# Nanobody mutations against an SCP2 domain-containing protein

Target, an SCP2 domain-containing protein from a Gammaproteobacteria bacterium: MTRDECREELRKNFFAAAATEYDVFIGLTVQDQQLCCHVSGEGIDFVTNPPDVNFSFKSWEAVWGLLLGDMDPIAAFMAGQFRSDGYLTLLFLVLAIFRSPNRPQIPD

Starting nanobody, numbered sequentially along the chain: QVQLVESGGGLVQAGGSLRLSCAVSGRTDDGYLHGWFRQAPGKEREFVAGILLLAGYLYVADSAKGRFTISRDNAKNSVYLQMDSLKPEDTALYYCAALDLNTKDASSFSDLKVYWGQGTQVTVSS

Structure prediction before any mutation:
């Protein structure tokens, strides 16, 4: 999976109803490549602004598996699938934006 | 500082049930993940179940899905692990833990501030 393929999957699966109270720049980094997502009630845009928080991953497959797939966020962190330069609790904001009620989701 | 005290371990027959309790004292907030880990002799510590109030997060490991349930009583500041349909493979020392997810710049589990209980033994006989 490439960065561009992952970007299009994120755009396609963005759950706008969960983002209405936010205005945030989220960085998703794999080695030298980054997606910076500007998320707000108006939608999602991919920009070159510095992110407010950055999550670093081993691969774009890991980004997809965590944000859009069924990977458990805490188990993935413990397995070293990603790191964060911000507060780890911000990950759950990101998951709410992409994991719709109609997909397999982490238990409530 | 946070202190955790487990109780409810013991000896049980395969197919039986136990309920572990974890009394939490000290200052936490809803950014703390409360969880249960277990360690069998000669094995690495395993993340079994977790609960985080901030996002309504619940986790149960695949080896325990459908058999174990984690819950929290905020009024009593306690965390519970209900273990049903127990198997000999569930035999381990069970630890309650509180993980401070308000941790910044976390690259691995070792970067988290984690509070551990003393452990409670669960032994499942066949």
């Amino acid at each position: 999976m490439t960065r561009d393929e992952c970007r299009e999957e994120l755009r396609k699966n963005f759950f706008a109803a969960a983002a209405t109270e936010y205005d945030v720049f989220i960085g998703l980094t794999v080695q030298d490549q980054q997606l910076c997502c500007h998320v707000s009630g108006e939608g999602i845009d991919f920009v070159t602004n510095p992110p407010d928080v950055n999550f670093s991953f081993k691969s774009w497959e890991a980004v997809w598996g965590l944000l859009l797939g069924d990977m458990d966020p805490i188990a993935a962190f413990m397995a070293g699938q990603f790191r964060s330069d911000g507060y780890l609790t911000l990950l759950f904001l990101v998951l709410a934006i992409f994991r719709s009620p109609n997909r397999p989701q982490i238990p409530d | 500082q946070v202190q955790l005290v487990e109780s409810g371990g013991g000896l049980v027959q395969a197919g039986g049930s136990l309920r572990l309790s974890c009394a939490v004292s000290g200052r936490t907030d809803d950014g703390y993940l409360h969880g249960w880990f277990r360690q069998a002799p000669g094995k690495e510590r395993e993340f079994v179940a977790g609960i985080l109030l901030l996002a309504g997060y619940l986790y149960v490991a695949d080896s325990a899905k459908g058999r174990f349930t984690i819950s929290r009583d905020n009024a009593k500041n306690s965390v519970y692990l209900q273990m049903d349909s127990l198997k000999p493979e569930d035999t381990a020392l069970y630890y309650c833990a509180a993980l401070d997810l308000n941790t910044k710049d976390a690259s691995s589990f070792s970067d988290l501030k984690v509070y551990w209980g003393q452990g409670t033994q669960v032994t499942v006989s066949s």

All structures here, and every gain, loss or lack of change in binding, were computed rather than measured.

## Design 1: Asp105Arg

Asp105, in the binder's CDR3, lay against Asp85 in a target loop. Replacing it with arginine left predicted binding essentially unchanged. Arg105 only grazed target Asp85 and Gly86, and binder Lys104 lost its contact with Gly86. The charge reversal produced no salt bridge, which may explain why it gained nothing. The starting sequence remained the template.

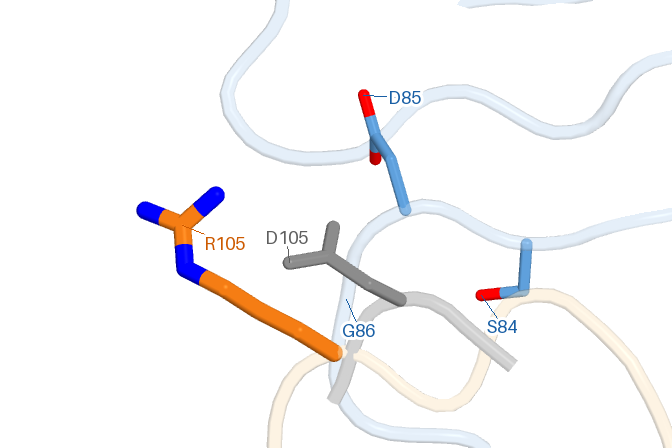
Asp105Arg beside target Ser84, Asp85 and Gly86, with the old side chain in gray, the new one in orange and the target's residues in blue. Throughout, dashed lines are the polar contacts of just the one model drawn; the text follows the consensus of the predictions, so the two can differ.

## Design 2: Ser107Arg/Ser108Arg

Further along CDR3, Ser107 touched target Arg83, and Ser108 brushed target Phe77. The double mutant came out ahead in the prediction and became the template.

Arg107 lay along target Ser84 and Asp85, and its backbone took over the hydrogen bond to Ser84 from binder Ala106. Arg108 rested against target Arg83 despite their like charges, and binder Phe109 gained contact with target Phe77. The longer side chains may have covered more of this strand and loop, but neither mutation was tested alone.

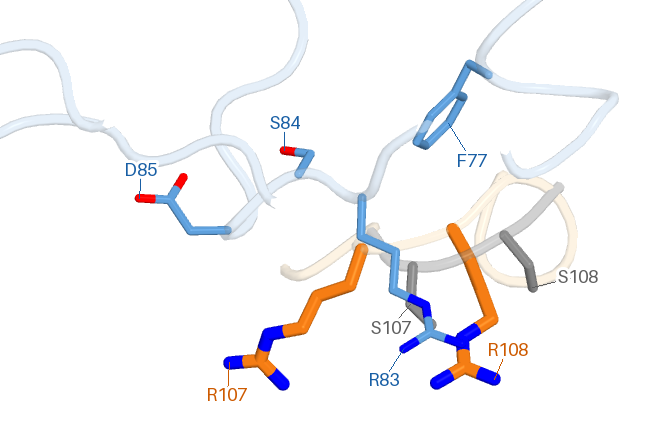
Ser107Arg/Ser108Arg with target Phe77, Arg83, Ser84 and Asp85.

## Design 3: Tyr57Ile/Tyr59Phe

In CDR2, Tyr57 hydrogen-bonded to target Asp72 and touched Pro73, Ile74 and Phe92, while Tyr59 also leaned on Asp72. Mutating both was predicted to weaken binding greatly, so the template was kept.

The binder shifted, placing Ile57 against target Ala96 and Phe59 against target Pro73 and Phe92. Binder Phe47 and Leu54 also lost contacts. Neither new side chain could hydrogen-bond to Asp72, a plausible cost, though the two effects could not be separated.

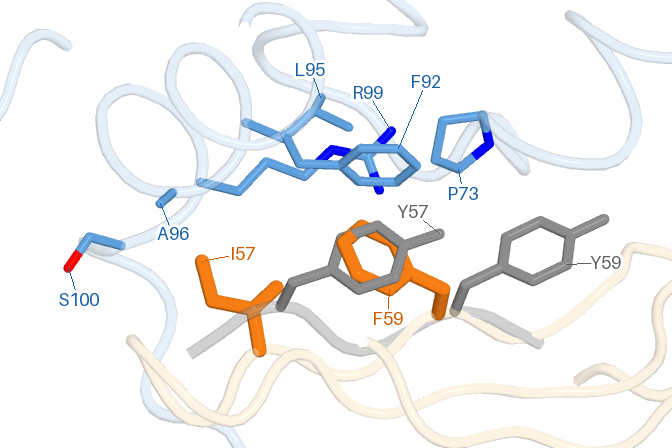
Tyr57Ile/Tyr59Phe near target Pro73, Phe92 and Ala96, with the old binder laid onto the new pose.

## Design 4: Leu99Pro

Leu99, near the beginning of CDR3, made only glancing contact with target Ile74. The proline variant was a much poorer predicted binder and was dropped. It could not be placed reliably on the target. Proline restricts the backbone and lacks an amide hydrogen, so it may have distorted the base of the loop.

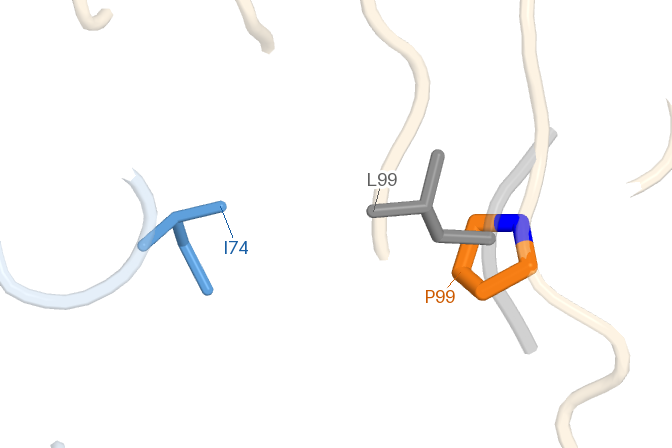
Leu99Pro near target Ile74, with the variant laid onto the earlier design's pose.

## Design 5: Ala55Arg

Ala55 in CDR2 sat against Phe92 on a target helix. With arginine there, predicted binding was far weaker, and the template stood.

Arg55 merely skimmed target Tyr22, Ile106 and Pro107. The binder moved, losing the contacts of its Phe47 with target Met78 and its Leu54 with target Thr89, along with the Tyr57 hydrogen bond. A long, charged side chain probably did not suit this nonpolar helix face.

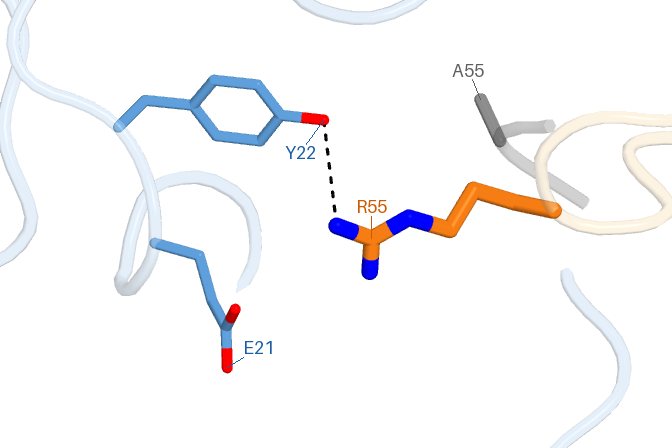
Ala55Arg near target Glu21 and Tyr22, with the old binder laid onto the new pose.

## Design 6: Leu52Asp

Leu52, also in CDR2, rested on the same target Phe92. The aspartate variant was predicted to bind worse and was not kept.

Asp52 hardly reached target Phe92 or Ile106, and in the shifted pose binder Ala55 left Phe92 too. A new salt bridge between binder Lys65 and target Asp70 did not compensate. The likely cost was trading a hydrophobic contact for a carboxylate that prefers water.

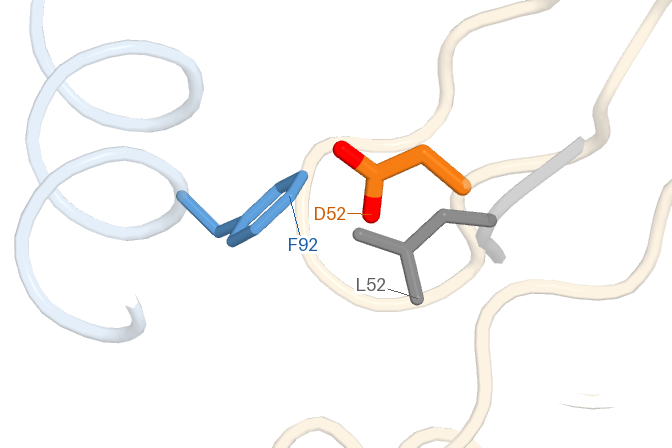
Leu52Asp beside target Phe92, with the old binder laid onto the new pose.

## Design 7: Ala55Val

Binder Ala55, whose methyl group touched target Phe92, was changed to valine. This was predicted to strengthen binding, and the design became the template.

The binder settled differently, with Val55 against target Leu93 and Ala96, and binder Leu54 also reaching Leu93. Binder Tyr57 exchanged its hydrogen bond with target Asp72 for one with the Ala96 backbone, and binder Phe47 moved from target Ala75 and Met78 to Asp72. Unlike arginine, valine added compact, nonpolar bulk, which apparently suited the helix.

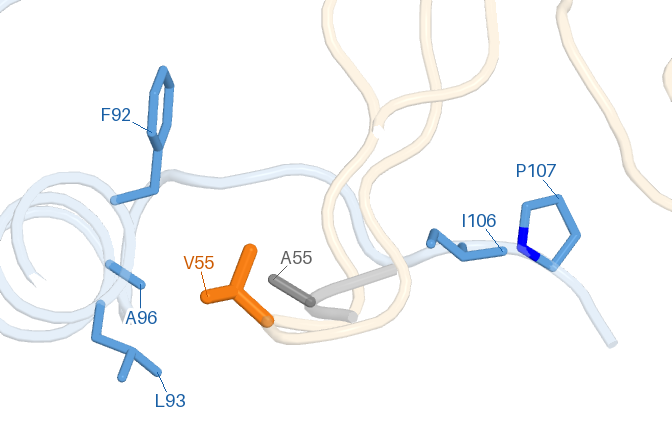
Ala55Val with target Phe92, Leu93 and Ala96.

## Design 8: Gly56Asp/Lys113Asn

Neither Gly56 in CDR2 nor Lys113 in CDR3 had a consistent contact with the target. Changing them together put the design behind in the prediction, and it was set aside.

The new residues made no lasting contact either, yet the pose changed. Binder Tyr57 returned from target Ala96 to Asp72, and binder Tyr59 lost target Pro73. The effect was presumably indirect, and the contacts did not show which mutation caused it.

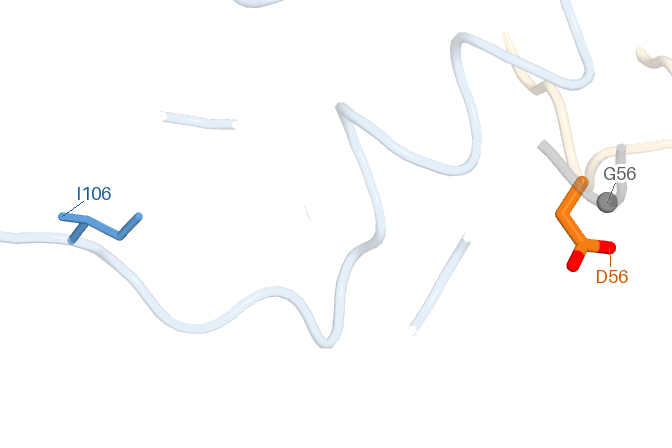
Gly56Asp near target Ile106.

## Design 9: Leu33Phe/Tyr59Arg

Leu33 in CDR1 touched target Ile74, and Tyr59 in the template lay against target Pro73 and Phe92. The pair of mutations was predicted to weaken binding sharply and was discarded. No trustworthy arrangement of the complex emerged. Phenylalanine might have crowded Ile74, or arginine might have been a poor substitute for a ring on a nonpolar patch.

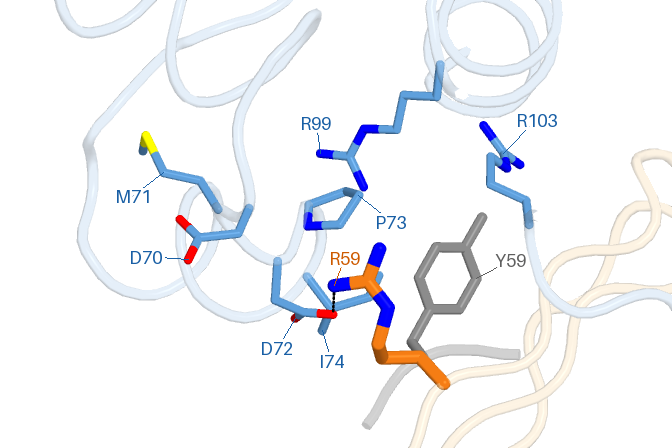
Tyr59Arg near target Asp72, Pro73 and Ile74.

## Design 10: Tyr57Thr/Tyr59Val

Binder Tyr57 hydrogen-bonded to the backbone of target Ala96 and touched both that residue and target Arg103. Binder Tyr59 covered target Pro73 and Phe92. With both replaced, the design fell far behind in the prediction, leaving the template unchanged. Its position on the target was too uncertain to interpret. Swapping two rings for short, branched side chains may have removed too much of the CDR2 contact surface.

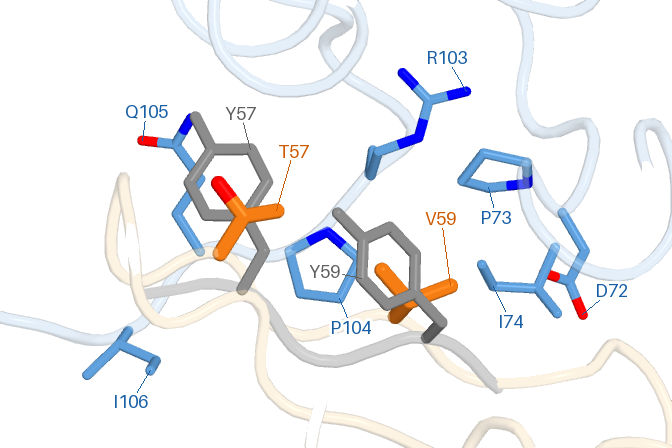
Tyr57Thr/Tyr59Val near target Asp72, Pro73 and Arg103.

## Design 11: Leu52Tyr/Tyr59Asn

Binder Leu52 and Tyr59 both touched target Phe92, and Tyr59 also met Pro73. This combination was predicted to bind much worse and was not carried forward.

In an altered pose, Tyr52 found no stable partner, and Asn59 hydrogen-bonded to target Asp72. Binder Leu54 and Val55 both left target Leu93. The added polar contact seemingly could not replace the nonpolar packing lost along the helix.

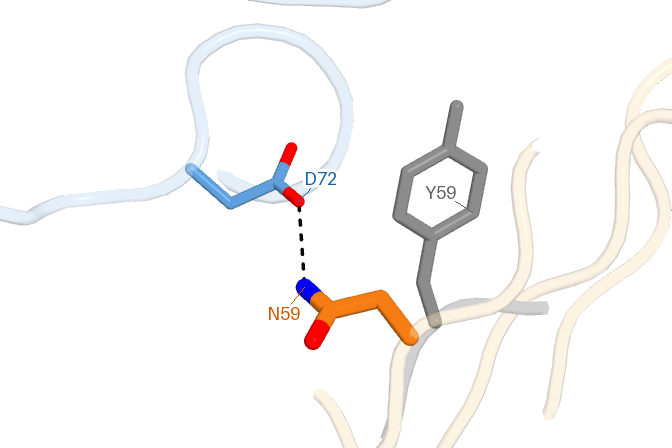
Tyr59Asn beside target Asp72, with the old binder laid onto the new pose.

## Design 12: Gly56Asp/Tyr57Thr

Binder Gly56 had no regular target partner, while Tyr57 touched target Ala96 and Arg103 and hydrogen-bonded to the Ala96 backbone. The double mutant was a better predicted binder and became the template.

Asp56 lightly touched target Gln105 and Ile106, and Thr57 kept the contact with Arg103. In CDR3, Leu101 and Thr103 gained backbone hydrogen bonds with target Thr89 and Leu88, respectively, although Arg107 lost its bond to target Ser84. The smaller residue at 57 may have let CDR3 seat better. Each mutation had earlier appeared, with a different partner, in a poorer predicted binder, so neither could be credited alone.

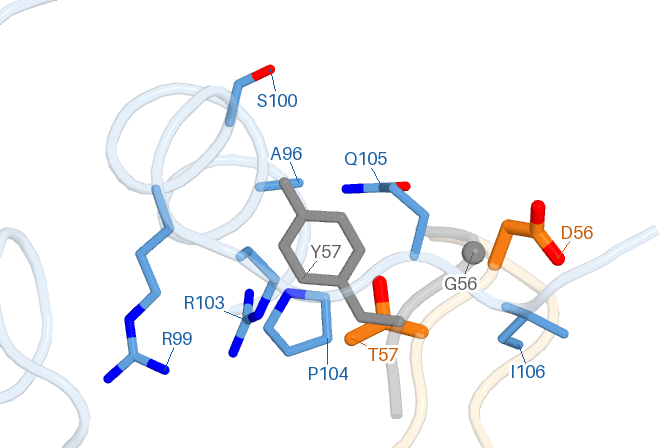
Gly56Asp/Tyr57Thr with target Ala96, Arg103, Gln105 and Ile106.

## Design 13: Tyr59Leu

Binder Tyr59 still lay against target Pro73 and Phe92. Leucine in its place made predicted binding much weaker, and the template was retained.

Leu59 touched the same residues, but the CDR3 backbone bonds to target Leu88 and Thr89 disappeared, as did a hydrogen bond from binder Lys65 to the target Asp70 backbone. Hydrophobicity alone seemed insufficient, perhaps because the flat ring helped to position the binder.

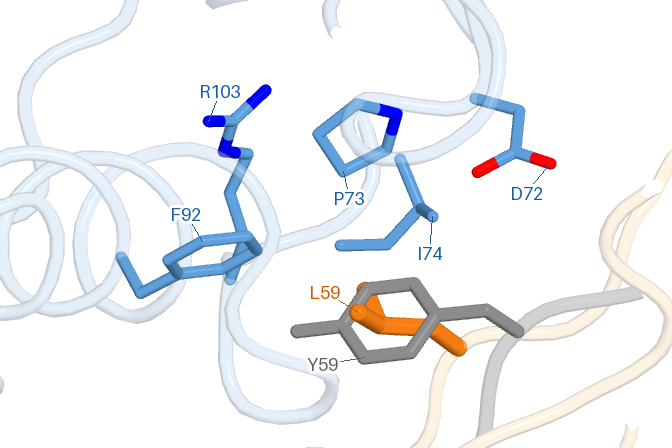
Tyr59Leu with target Pro73 and Phe92.

## Design 14: Leu52Ser/Asp56Glu

Binder Leu52 contacted target Phe92, and Asp56 lay at the edge of target Gln105 and Ile106. The variant came out far behind in the prediction and was dropped.

Ser52 and Glu56 each just brushed target Ile106. Binder Leu33 and Val55 picked up contacts with Phe92, without making up the difference. Removing Leu52 was the likelier cause, in line with the other mutations there, but Glu56 was not tested separately.

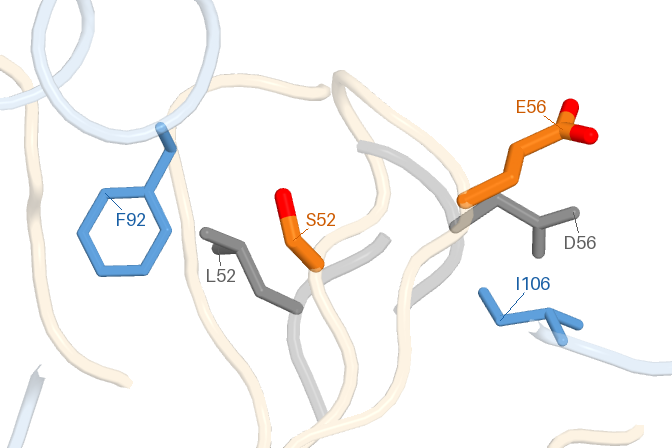
Leu52Ser/Asp56Glu near target Phe92 and Ile106.

## Design 15: Tyr59Glu

Glutamate replaced the binder's Tyr59 ring, which touched target Pro73 and Phe92. The mutation was predicted to weaken binding severely and was not adopted.

Glu59 kept Pro73 but lost Phe92, and its charge lay close to target Asp72. The hydrogen bonds lost with leucine were lost again. Repulsion probably added to the cost of removing the ring.

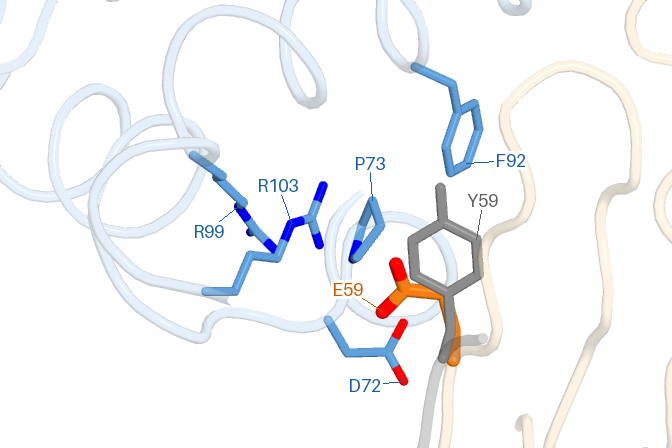
Tyr59Glu with target Asp72, Pro73 and Phe92.

## Design 16: Tyr59Phe

This mutation removed only the hydroxyl from binder Tyr59, the residue against target Pro73 and Phe92. Predicted binding was weaker, though by less than with leucine or glutamate, and the template stayed.

Phe59 kept both contacts, and binder Arg107 even gained a salt bridge with target Asp85. Retaining the ring probably limited the loss, but the contacts did not explain why the hydroxyl mattered.

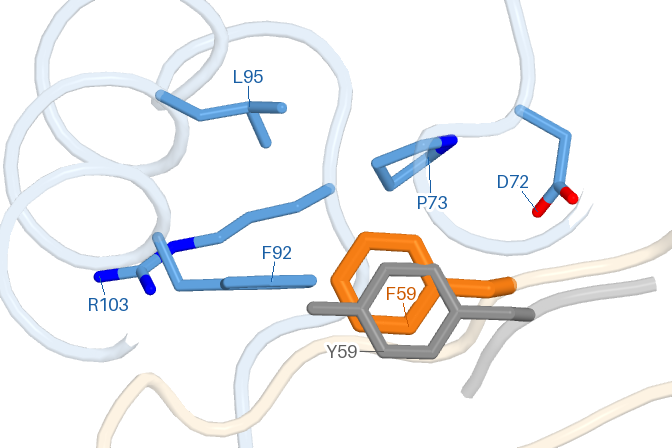
Tyr59Phe with target Asp72, Pro73 and Phe92.

## The resulting nanobody

Design 12, carrying Ala55Val/Gly56Asp/Tyr57Thr/Ser107Arg/Ser108Arg, was the best overall. It was predicted to bind far better than the starting nanobody, with a confidently modelled interface.

Final sequence: QVQLVESGGGLVQAGGSLRLSCAVSGRTDDGYLHGWFRQAPGKEREFVAGILLLVDTLYVADSAKGRFTISRDNAKNSVYLQMDSLKPEDTALYYCAALDLNTKDARRFSDLKVYWGQGTQVTVSS

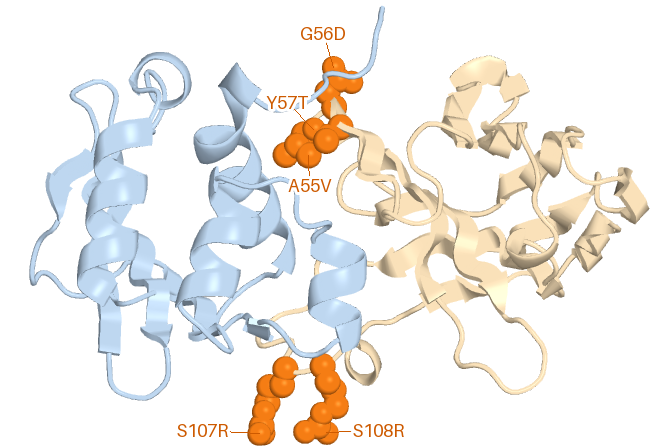
The whole final complex, with the target in pale blue, the binder in pale orange and the side chains that differ from the start as orange spheres.

## What this target wants from a binder

The predictions favored nonpolar coverage of the target's helices. In CDR2, that meant leucine at 52 against target Phe92, compact valine at 55 against target Leu93 and Ala96, and tyrosine at 59 over target Pro73 and Phe92. Binder Leu33, Phe37, Phe47, Leu54, Phe109 and Leu112 supplied further packing, notably around target Ile74, Phe77 and Met78, though most were never varied.

CDR3 residues 101 to 106 made backbone hydrogen bonds along target residues 84 to 89, an arrangement that appeared worth preserving. Arginines at binder 107 and 108 were favored as a pair, as were Asp56 and Thr57, while binder position 105 tolerated either charge.

The predictions argued against proline at binder 99, arginine at 55, and polar or charged replacements for Leu52. They argued most consistently against replacing binder Tyr59, since every design that did so was a poorer predicted binder, even with phenylalanine.